# Mutants of a minibinder against a cyclic nucleotide-binding domain

A protein surface that mixes nonpolar side chains with charged ones poses a double problem: a binder must cover the former without stripping water from charges it cannot pair. The mostly helical site considered here, on a cyclic nucleotide-binding domain-containing protein from Hyphomicrobiales, is such a surface.

Target sequence: MDFRQLARGLGTVINYAAGDVVFREGDEPAHAYIVLTGRIEVSSRGKLIEEVSEGRAFGIVSLIDRKPRSATAKAIAPSEIALVDAKQFRFMVETTPNFIWYVLSEVVDRLRATNSAL

Starting minibinder, 65 residues: PTLLELRKARARRDYYRIHRQLDDFAAWADELRDSGELTAADVRKAKRMIENLKEIFDPAKVDQQ

Co-folded model of the target and the binder:
């Protein structure tokens, strides 16, 4: 499932240059992120956890559990990212029947990636 | 029924749907644990996230708006 157009229309689109940090380990969570174009590297304590490509999401877990970011996210190519805050996230889950499956799949993928790296 | 009552009934229906989907996902996480694709700790984390989502989309809270 591809929710890029919904996120583009509902959220805030930010352009990042290669090397730009989207968030750092320890930051308070404010958004979930959907990659519209480009590529994001998620790392913790200097170890690569996952590269996040177009149509994929990151930053969902911290938004749900409201704990500080456990990893740093950095653009490794010019990237267009849709930022979705907690209210917009709730709205997407409520109004888009398949969005919760997308969210849960991303959470599981993140758990697998973290276990493999750490 | 008023427009407010109709909107609340729709929200409760959507929240019950979300709960069913969350229960299905919890069962899938158990299958992944049994197959060795997730650890028991991973499944506990996933289920904690599921419970957080159930609380956010609690059908009983629809009547509190």
């Amino acid at each position: 499932m591809d929710f890029r157009q919904l996120a583009r229309g509902l959220g805030t689109v930010i352009n990042y240059a290669a090397g730009d940090v989207v968030f750092r380990e320890g930051d308070e969570p404010a958004h979930a992120y959907i990659v519209l174009t480009g590529r994001i590297e998620v790392s913790s304590r200097g170890k690569l956890i996952e590269e996040v490509s177009e149509g994929r999401a990151f930053g969902i877990v911290s938004l749900i559990d409201r704990k500080p970011r456990s990893a740093t996210a950095k653009a490794i190519a010019p990237s267009e990212i849709a930022l979705v805050d907690a209210k917009q996230f709730r709205f997407m889950v409520e109004t888009t029947p398949n969005f919760i499956w997308y969210v849960l799949s991303e959470v599981v993928d993140r758990l697998r990636a973290t276990n493999s790296a750490l | 029924p008023t427009l407010l009552e109709l909107r609340k009934a729709r929200a409760r229906r959507d929240y019950y749907r979300i709960h069913r989907q969350l229960d299905d996902f919890a069962a899938w996480a158990d299958e992944l644990r049994d197959s060795g694709e997730l650890t028991a700790a991973d499944v506990r984390k996933a289920k904690r996230m599921i419970e957080n989502l159930k609380e956010i989309f609690d059908p009983a809270k629809v009547d509190q708006q």

Nothing here is measured; all structures and outcomes are computed. Each mutant is made from, and compared with, the best design so far, called the incumbent, and all mutations are in the binder. The first incumbent is the starting design, which cannot be placed on the target with confidence.

## Phe57→Arg

Incorporating Phe57→Arg is predicted to reduce affinity, and the incumbent stands. This position lies in the loop after the binder's second helix, and neither design has a reliable pose. The cost may come from losing an aromatic ring, adding a flexible cation, or both.

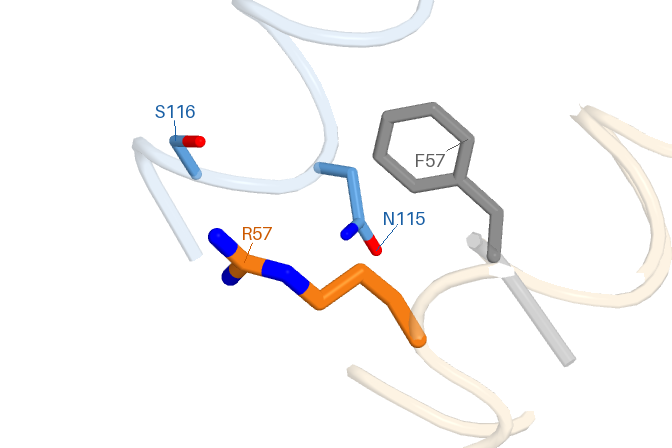
Phe57→Arg with the old binder laid onto the new pose, showing the old side chain in gray, the new one in orange, and target Asn115 and Ser116 in blue. Here and below, any dashes link polar atoms that lie close in one sampled model; the text counts only contacts that most of the models share.

## Arg17→Phe and Gln21→Trp

What Arg17→Phe and Gln21→Trp together produce is weaker predicted binding, so neither is kept. Two polar side chains on the first helix become bulky aromatics, and the pose stays uncertain. Crowding or lost hydrogen bonding could be responsible, but the effects of the two mutations cannot be separated.

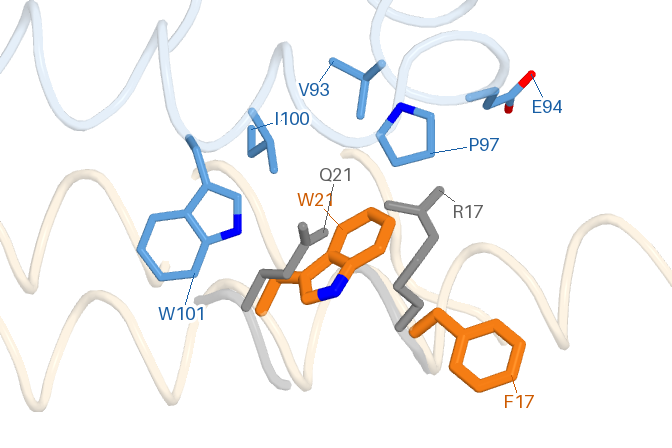
Arg17→Phe and Gln21→Trp with target Val93, Glu94, Pro97, Ile100 and Trp101.

## Phe25→Val

For Phe25→Val, the computed change in binding is a decrease, and phenylalanine stays. No dependable contacts are available for either design. Valine is smaller and less suited to a helix, so this first-helix position may lose both nonpolar reach and local stability.

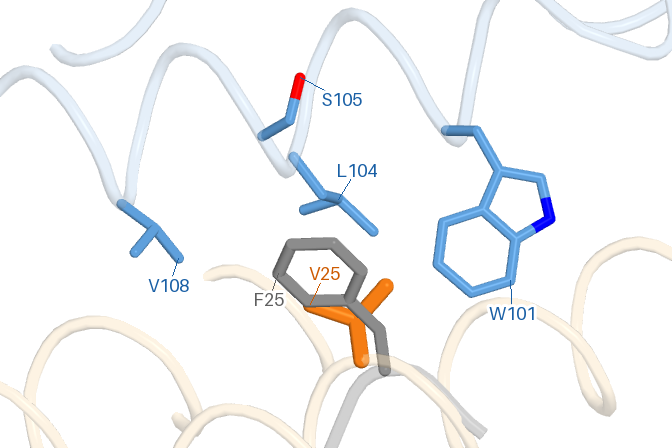
Phe25→Val with target Trp101, Leu104, Ser105 and Val108.

## Met49→Tyr and Leu53→Asp

Introducing Met49→Tyr with Leu53→Asp is expected to lower affinity, and the pair is dropped. The positions lie a turn apart on the second helix, where two nonpolar side chains give way to a rigid phenol and a carboxylate. Either could disrupt a hydrophobic face, although the pose is too uncertain to show it.

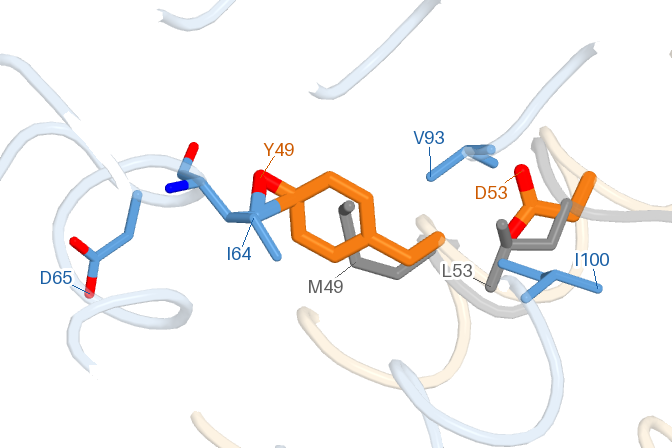
Met49→Tyr and Leu53→Asp, with the old binder laid onto the new pose, alongside target Ile64, Asp65, Val93 and Ile100.

## Phe57→Leu

What Phe57→Leu produces in the model is weaker binding, leaving the incumbent in place. The pose remains unresolved. Since leucine keeps this loop position nonpolar, the result suggests that the size or flatness of the ring matters beyond its hydrophobicity.

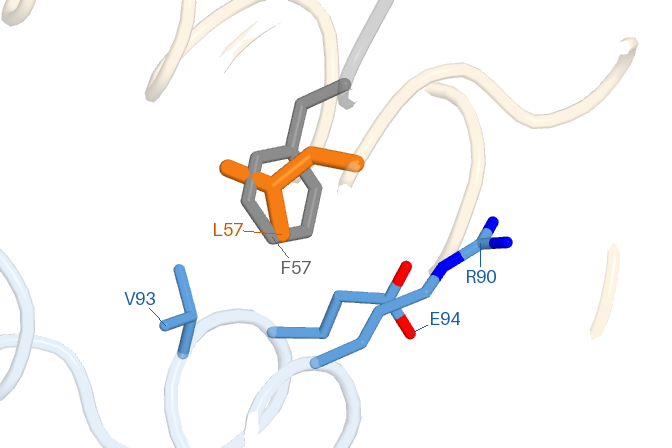
Phe57→Leu with target Arg90, Val93 and Glu94.

## Phe57→Asp

The predicted effect of Phe57→Asp is a decrease in binding, and it is not retained. Again, no contacts can be trusted. With both an acid and a base faring worse than phenylalanine, loss of the ring is a likelier explanation than the sign of the charge.

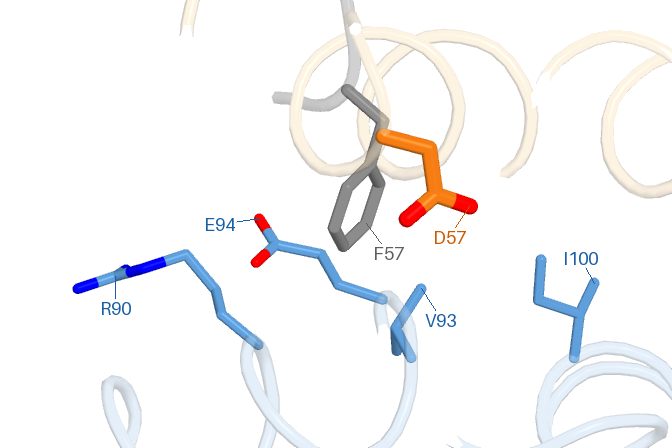
Phe57→Asp with target Arg90, Val93, Glu94 and Ile100.

## Asp42→His

Incorporating Asp42→His is predicted to leave affinity about the same. The incumbent's aspartate cannot be located reliably against the target, whereas the histidine, on the second helix, rests against target Leu111 and Asn115. That contact brings no clear advantage, and the aspartate stays.

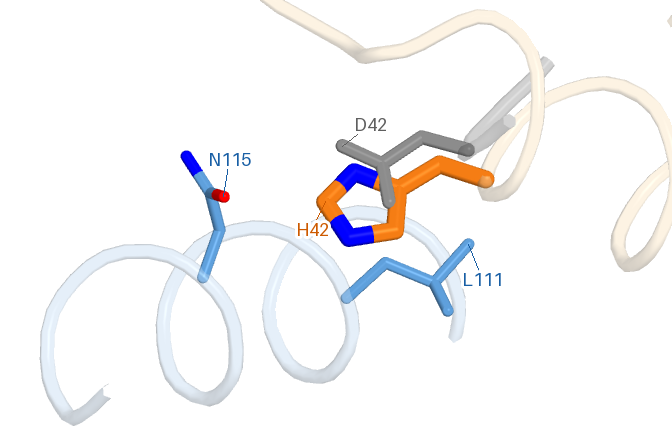
Asp42→His with target Leu111 and Asn115.

## Phe57→His

What Phe57→His yields is weaker computed binding, so the incumbent is unchanged. Histidine preserves a flat ring in the loop, but a smaller and more polar one. Without a settled pose, the tentative inference is that ring shape alone is insufficient.

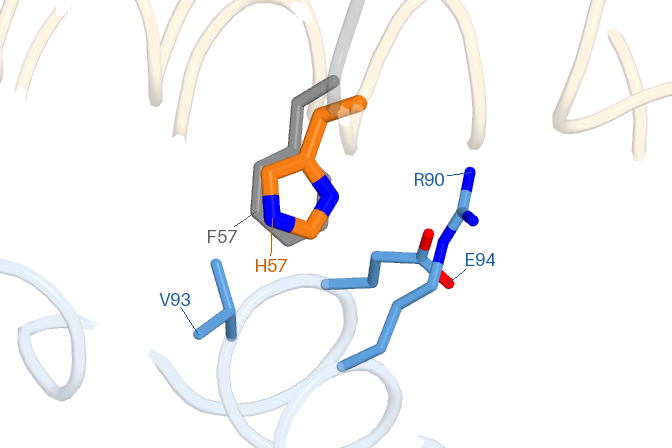
Phe57→His with target Arg90, Val93 and Glu94.

## Ile56→Leu

For Ile56→Leu, the modelled change in binding is essentially none, and isoleucine is kept. The mutation moves a side-chain branch at the end of the second helix while preserving size and hydrophobicity. The binder's placement is uncertain with either isomer.

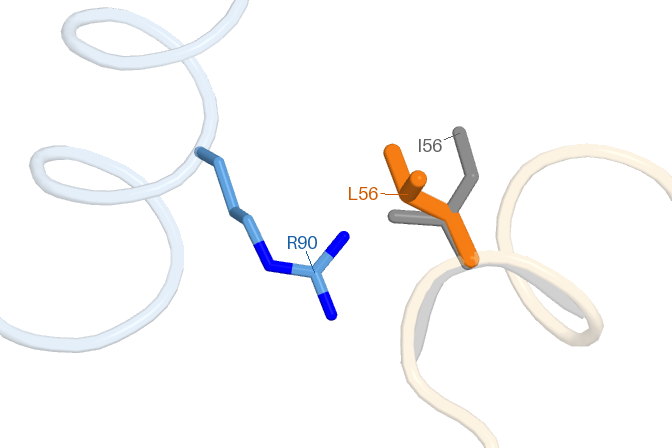
Ile56→Leu with target Arg90.

## Lys45→Gln

Introducing Lys45→Gln is not expected to alter affinity appreciably, and it is not carried forward. This second-helix position loses its charge but stays polar, and the pose stays undefined. The positive charge alone does not appear to be what limits this design.

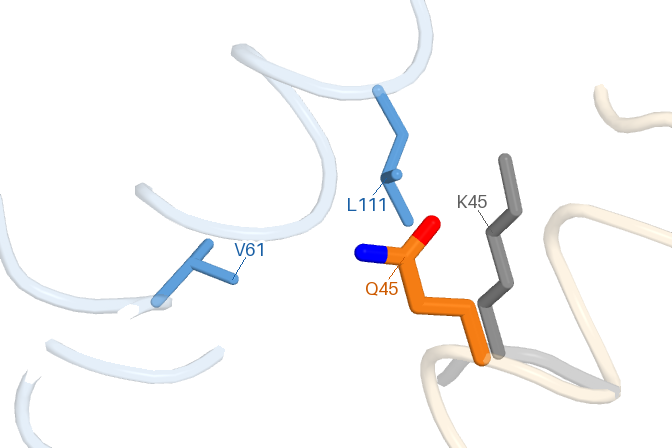
Lys45→Gln with target Val61 and Leu111.

## Asp14→Lys

What Asp14→Lys produces is largely unaltered predicted binding, so the incumbent remains. The mutation reverses a charge on the first helix. This hints that the sign of the charge matters little here, though two poorly placed designs offer only weak evidence.

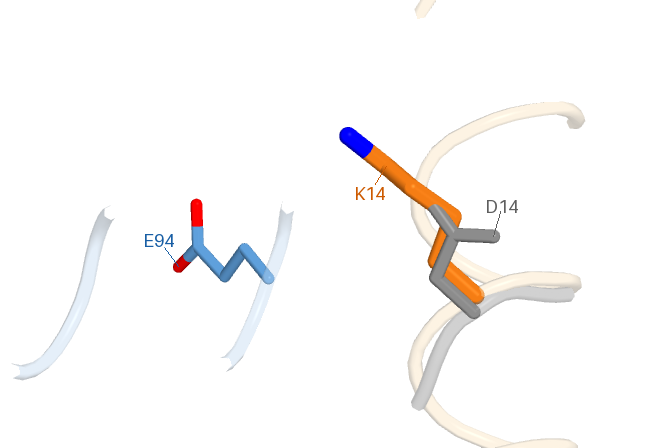
Asp14→Lys with target Glu94.

## Gln21→Phe

The computed change in binding for Gln21→Phe is a decrease, and glutamine stays. Contacts are again uncertain, but this time an aromatic residue at position 21 is unfavorable with binder Arg17 intact. This part of the first helix may need a slimmer side chain or the hydrogen bonding of an amide.

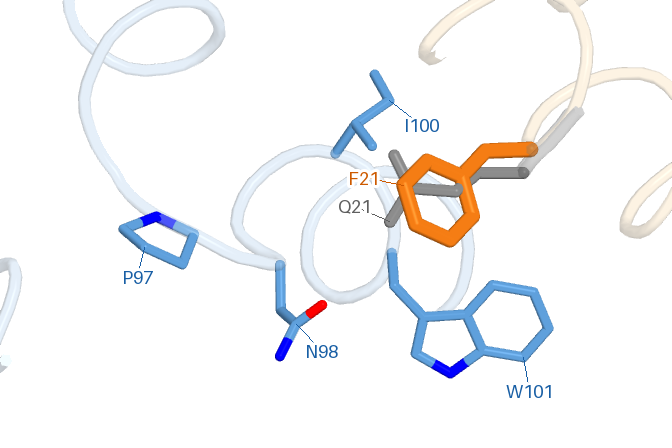
Gln21→Phe with target Pro97, Asn98, Ile100 and Trp101.

## Trp28→Tyr

Incorporating Trp28→Tyr is predicted to boost affinity greatly, and this mutant becomes the incumbent. The previously unplaced binder now adopts a confident pose, with Tyr28 on its first helix lying against target Trp101.

Tyrosine still offers an aromatic face but takes up less room than tryptophan. It may fit beside the target's indole where the larger ring cannot, allowing the rest of the binder to settle. Without a reliable earlier pose, that explanation remains an inference.

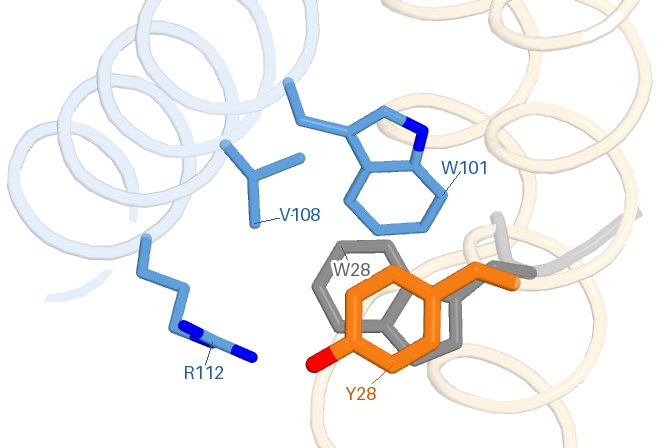
Trp28→Tyr with target Trp101, Val108 and Arg112.

## Lys45→Phe

What Lys45→Phe produces is tighter predicted binding, and it joins Tyr28 in the incumbent. Lysine contacts target Leu111, while phenylalanine reaches both Leu111 and Val61. Packing around target Leu104 also shifts, with binder Ile50 and Leu53 gaining contact and binder Leu22 losing it.

The ring plausibly covers the two aliphatic target residues better than a narrow, charged chain does. Glutamine made little difference here, albeit in the starting design, which points to added nonpolar surface more than to charge removal.

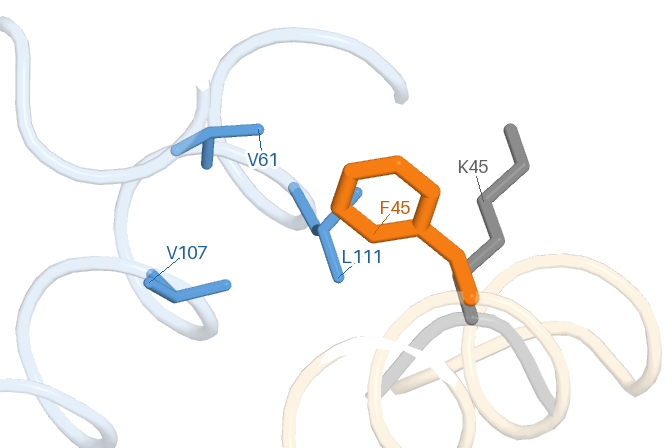
Lys45→Phe with target Val61, Val107 and Leu111.

## Phe57→Val

For Phe57→Val, the predicted change in binding is a large decrease, and the incumbent stands. Phenylalanine lies against target Arg90, Val93 and Glu94; with valine, the binder can no longer be placed reliably.

A broad nonpolar ring can probably span target Val93 and the hydrocarbon stems of its two charged neighbors. That would account for every substitution here: valine and leucine lack the flat face, histidine is smaller and polar, and arginine and aspartate are charged.

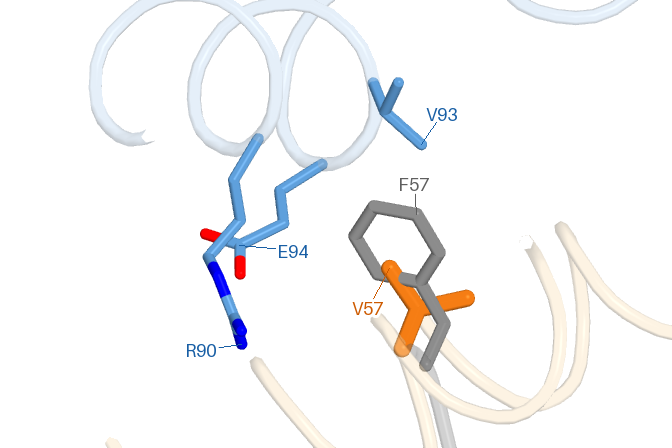
Phe57→Val with target Arg90, Val93 and Glu94.

## Ile18→Gln and Leu53→Lys

Incorporating Ile18→Gln and Leu53→Lys is expected to reduce affinity sharply, and both are discarded. In the incumbent, Ile18 on the first helix meets target Val93, and Leu53 on the second sits among target Ile64, Ile100 and Leu104. The mutant loses its defined pose. Burying an amide and a charge against these nonpolar residues is probably costly, though neither mutation is tested alone.

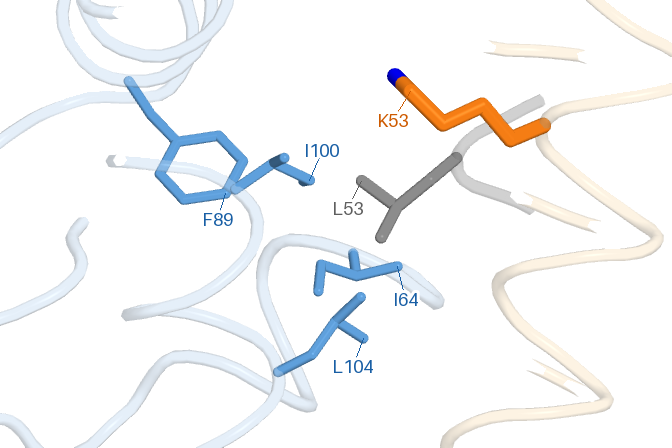
Leu53→Lys, with the mutant laid onto the earlier design's pose, alongside target Ile64, Phe89, Ile100 and Leu104.

## Asp14→Leu

What Asp14→Leu produces is weaker modelled binding, so it is not kept. Aspartate only grazes target Glu94, whereas leucine packs against it. Binder Phe45 also gains contact with target Val107, and binder Leu53 with target Phe89.

However, binder Arg17, a turn from the mutation, loses its hydrogen bonds to the backbone of target Glu94 and Pro97, along with its packing against Pro97. These losses may outweigh the added nonpolar contact.

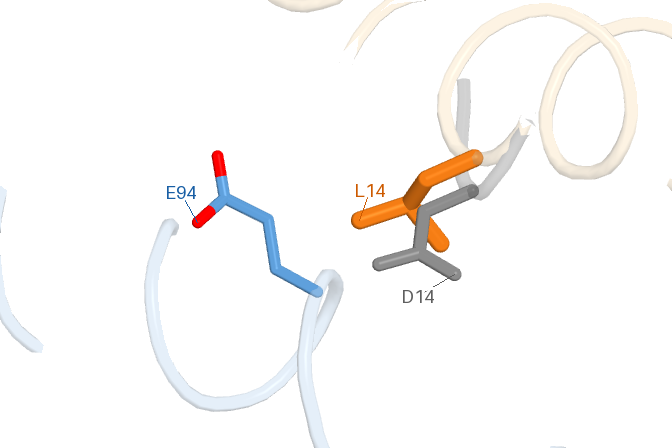
Asp14→Leu with target Glu94.

## Asp14→Ile and Ala46→Val

For Asp14→Ile with Ala46→Val, the computed change in binding is an increase, and both enter the incumbent. Isoleucine packs against target Glu94, which aspartate only brushed. On the second helix, Val46 lightly touches target Val108 and Leu111, where alanine made no consistent contact. Binder Phe45 additionally reaches target Val107.

Binder Arg17 loses its hydrogen bond to the backbone of target Pro97 but, unlike in the leucine mutant, keeps its packing there and its bond to the Glu94 backbone. This may explain the contrast, although the gain cannot be assigned to either mutation separately.

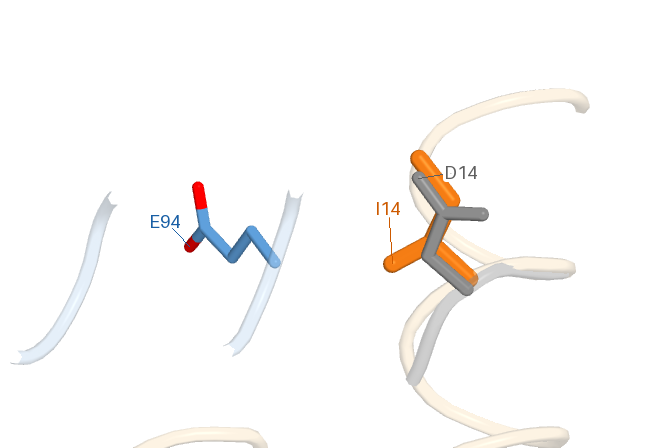
Asp14→Ile with target Glu94.

## The design carrying Asp14→Ile, Trp28→Tyr, Lys45→Phe and Ala46→Val

This design ranks best in the series. It has a confident modelled interface and is predicted to bind far better than the starting design.

Final sequence: PTLLELRKARARRIYYRIHRQLDDFAAYADELRDSGELTAADVRFVKRMIENLKEIFDPAKVDQQ

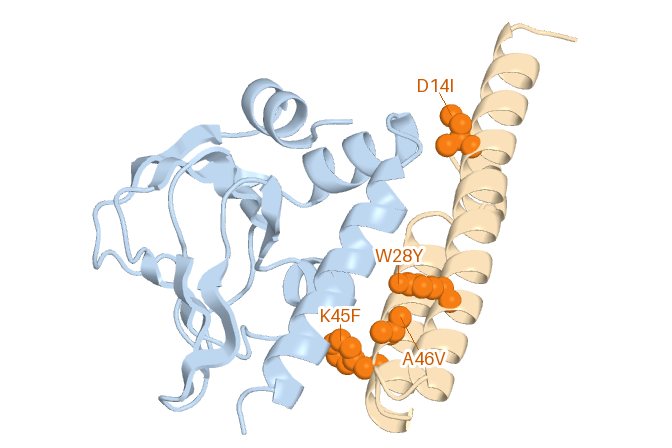
The whole final complex, with the target in pale blue, the binder in pale orange and the side chains that differ from the start as orange spheres.

## What the predictions favor

The predictions favor two helices that present a broad nonpolar face to the target. On the first, binder Phe25 covers target Trp101, Leu104, Ser105 and Val108, a span that valine probably cannot match. Tyrosine is preferred to tryptophan at position 28, against target Trp101, while binder Ile18 and Leu22 meet target Val93 and Ile100, respectively. On the second helix, Phe45 covers target Val61, Val107 and Leu111, Met49 meets target Ile64 and Asp65, and aliphatic Leu53 sits among target Ile64, Phe89, Ile100 and Leu104. In the following loop, Phe57 outranks every replacement tried.

Polar side chains complete the modelled interface. Binder Arg17 and Gln21 hydrogen-bond to the target backbone at Glu94 and Pro97, respectively. Binder Tyr15 bonds to target Glu94, binder Asp42 bonds to target Asn115, and binder Glu37 forms a salt bridge with target Arg112.

The predictions disfavor shrinking Phe25, replacing Phe57 or placing an aromatic ring at position 21, and both double mutants with a charge at position 53 fare poorly. At position 14, isoleucine is favored together with Val46, but leucine alone is not. Added hydrophobic bulk appears most useful where it meets nonpolar target residues and does not strip neighboring side chains of their hold on the target backbone.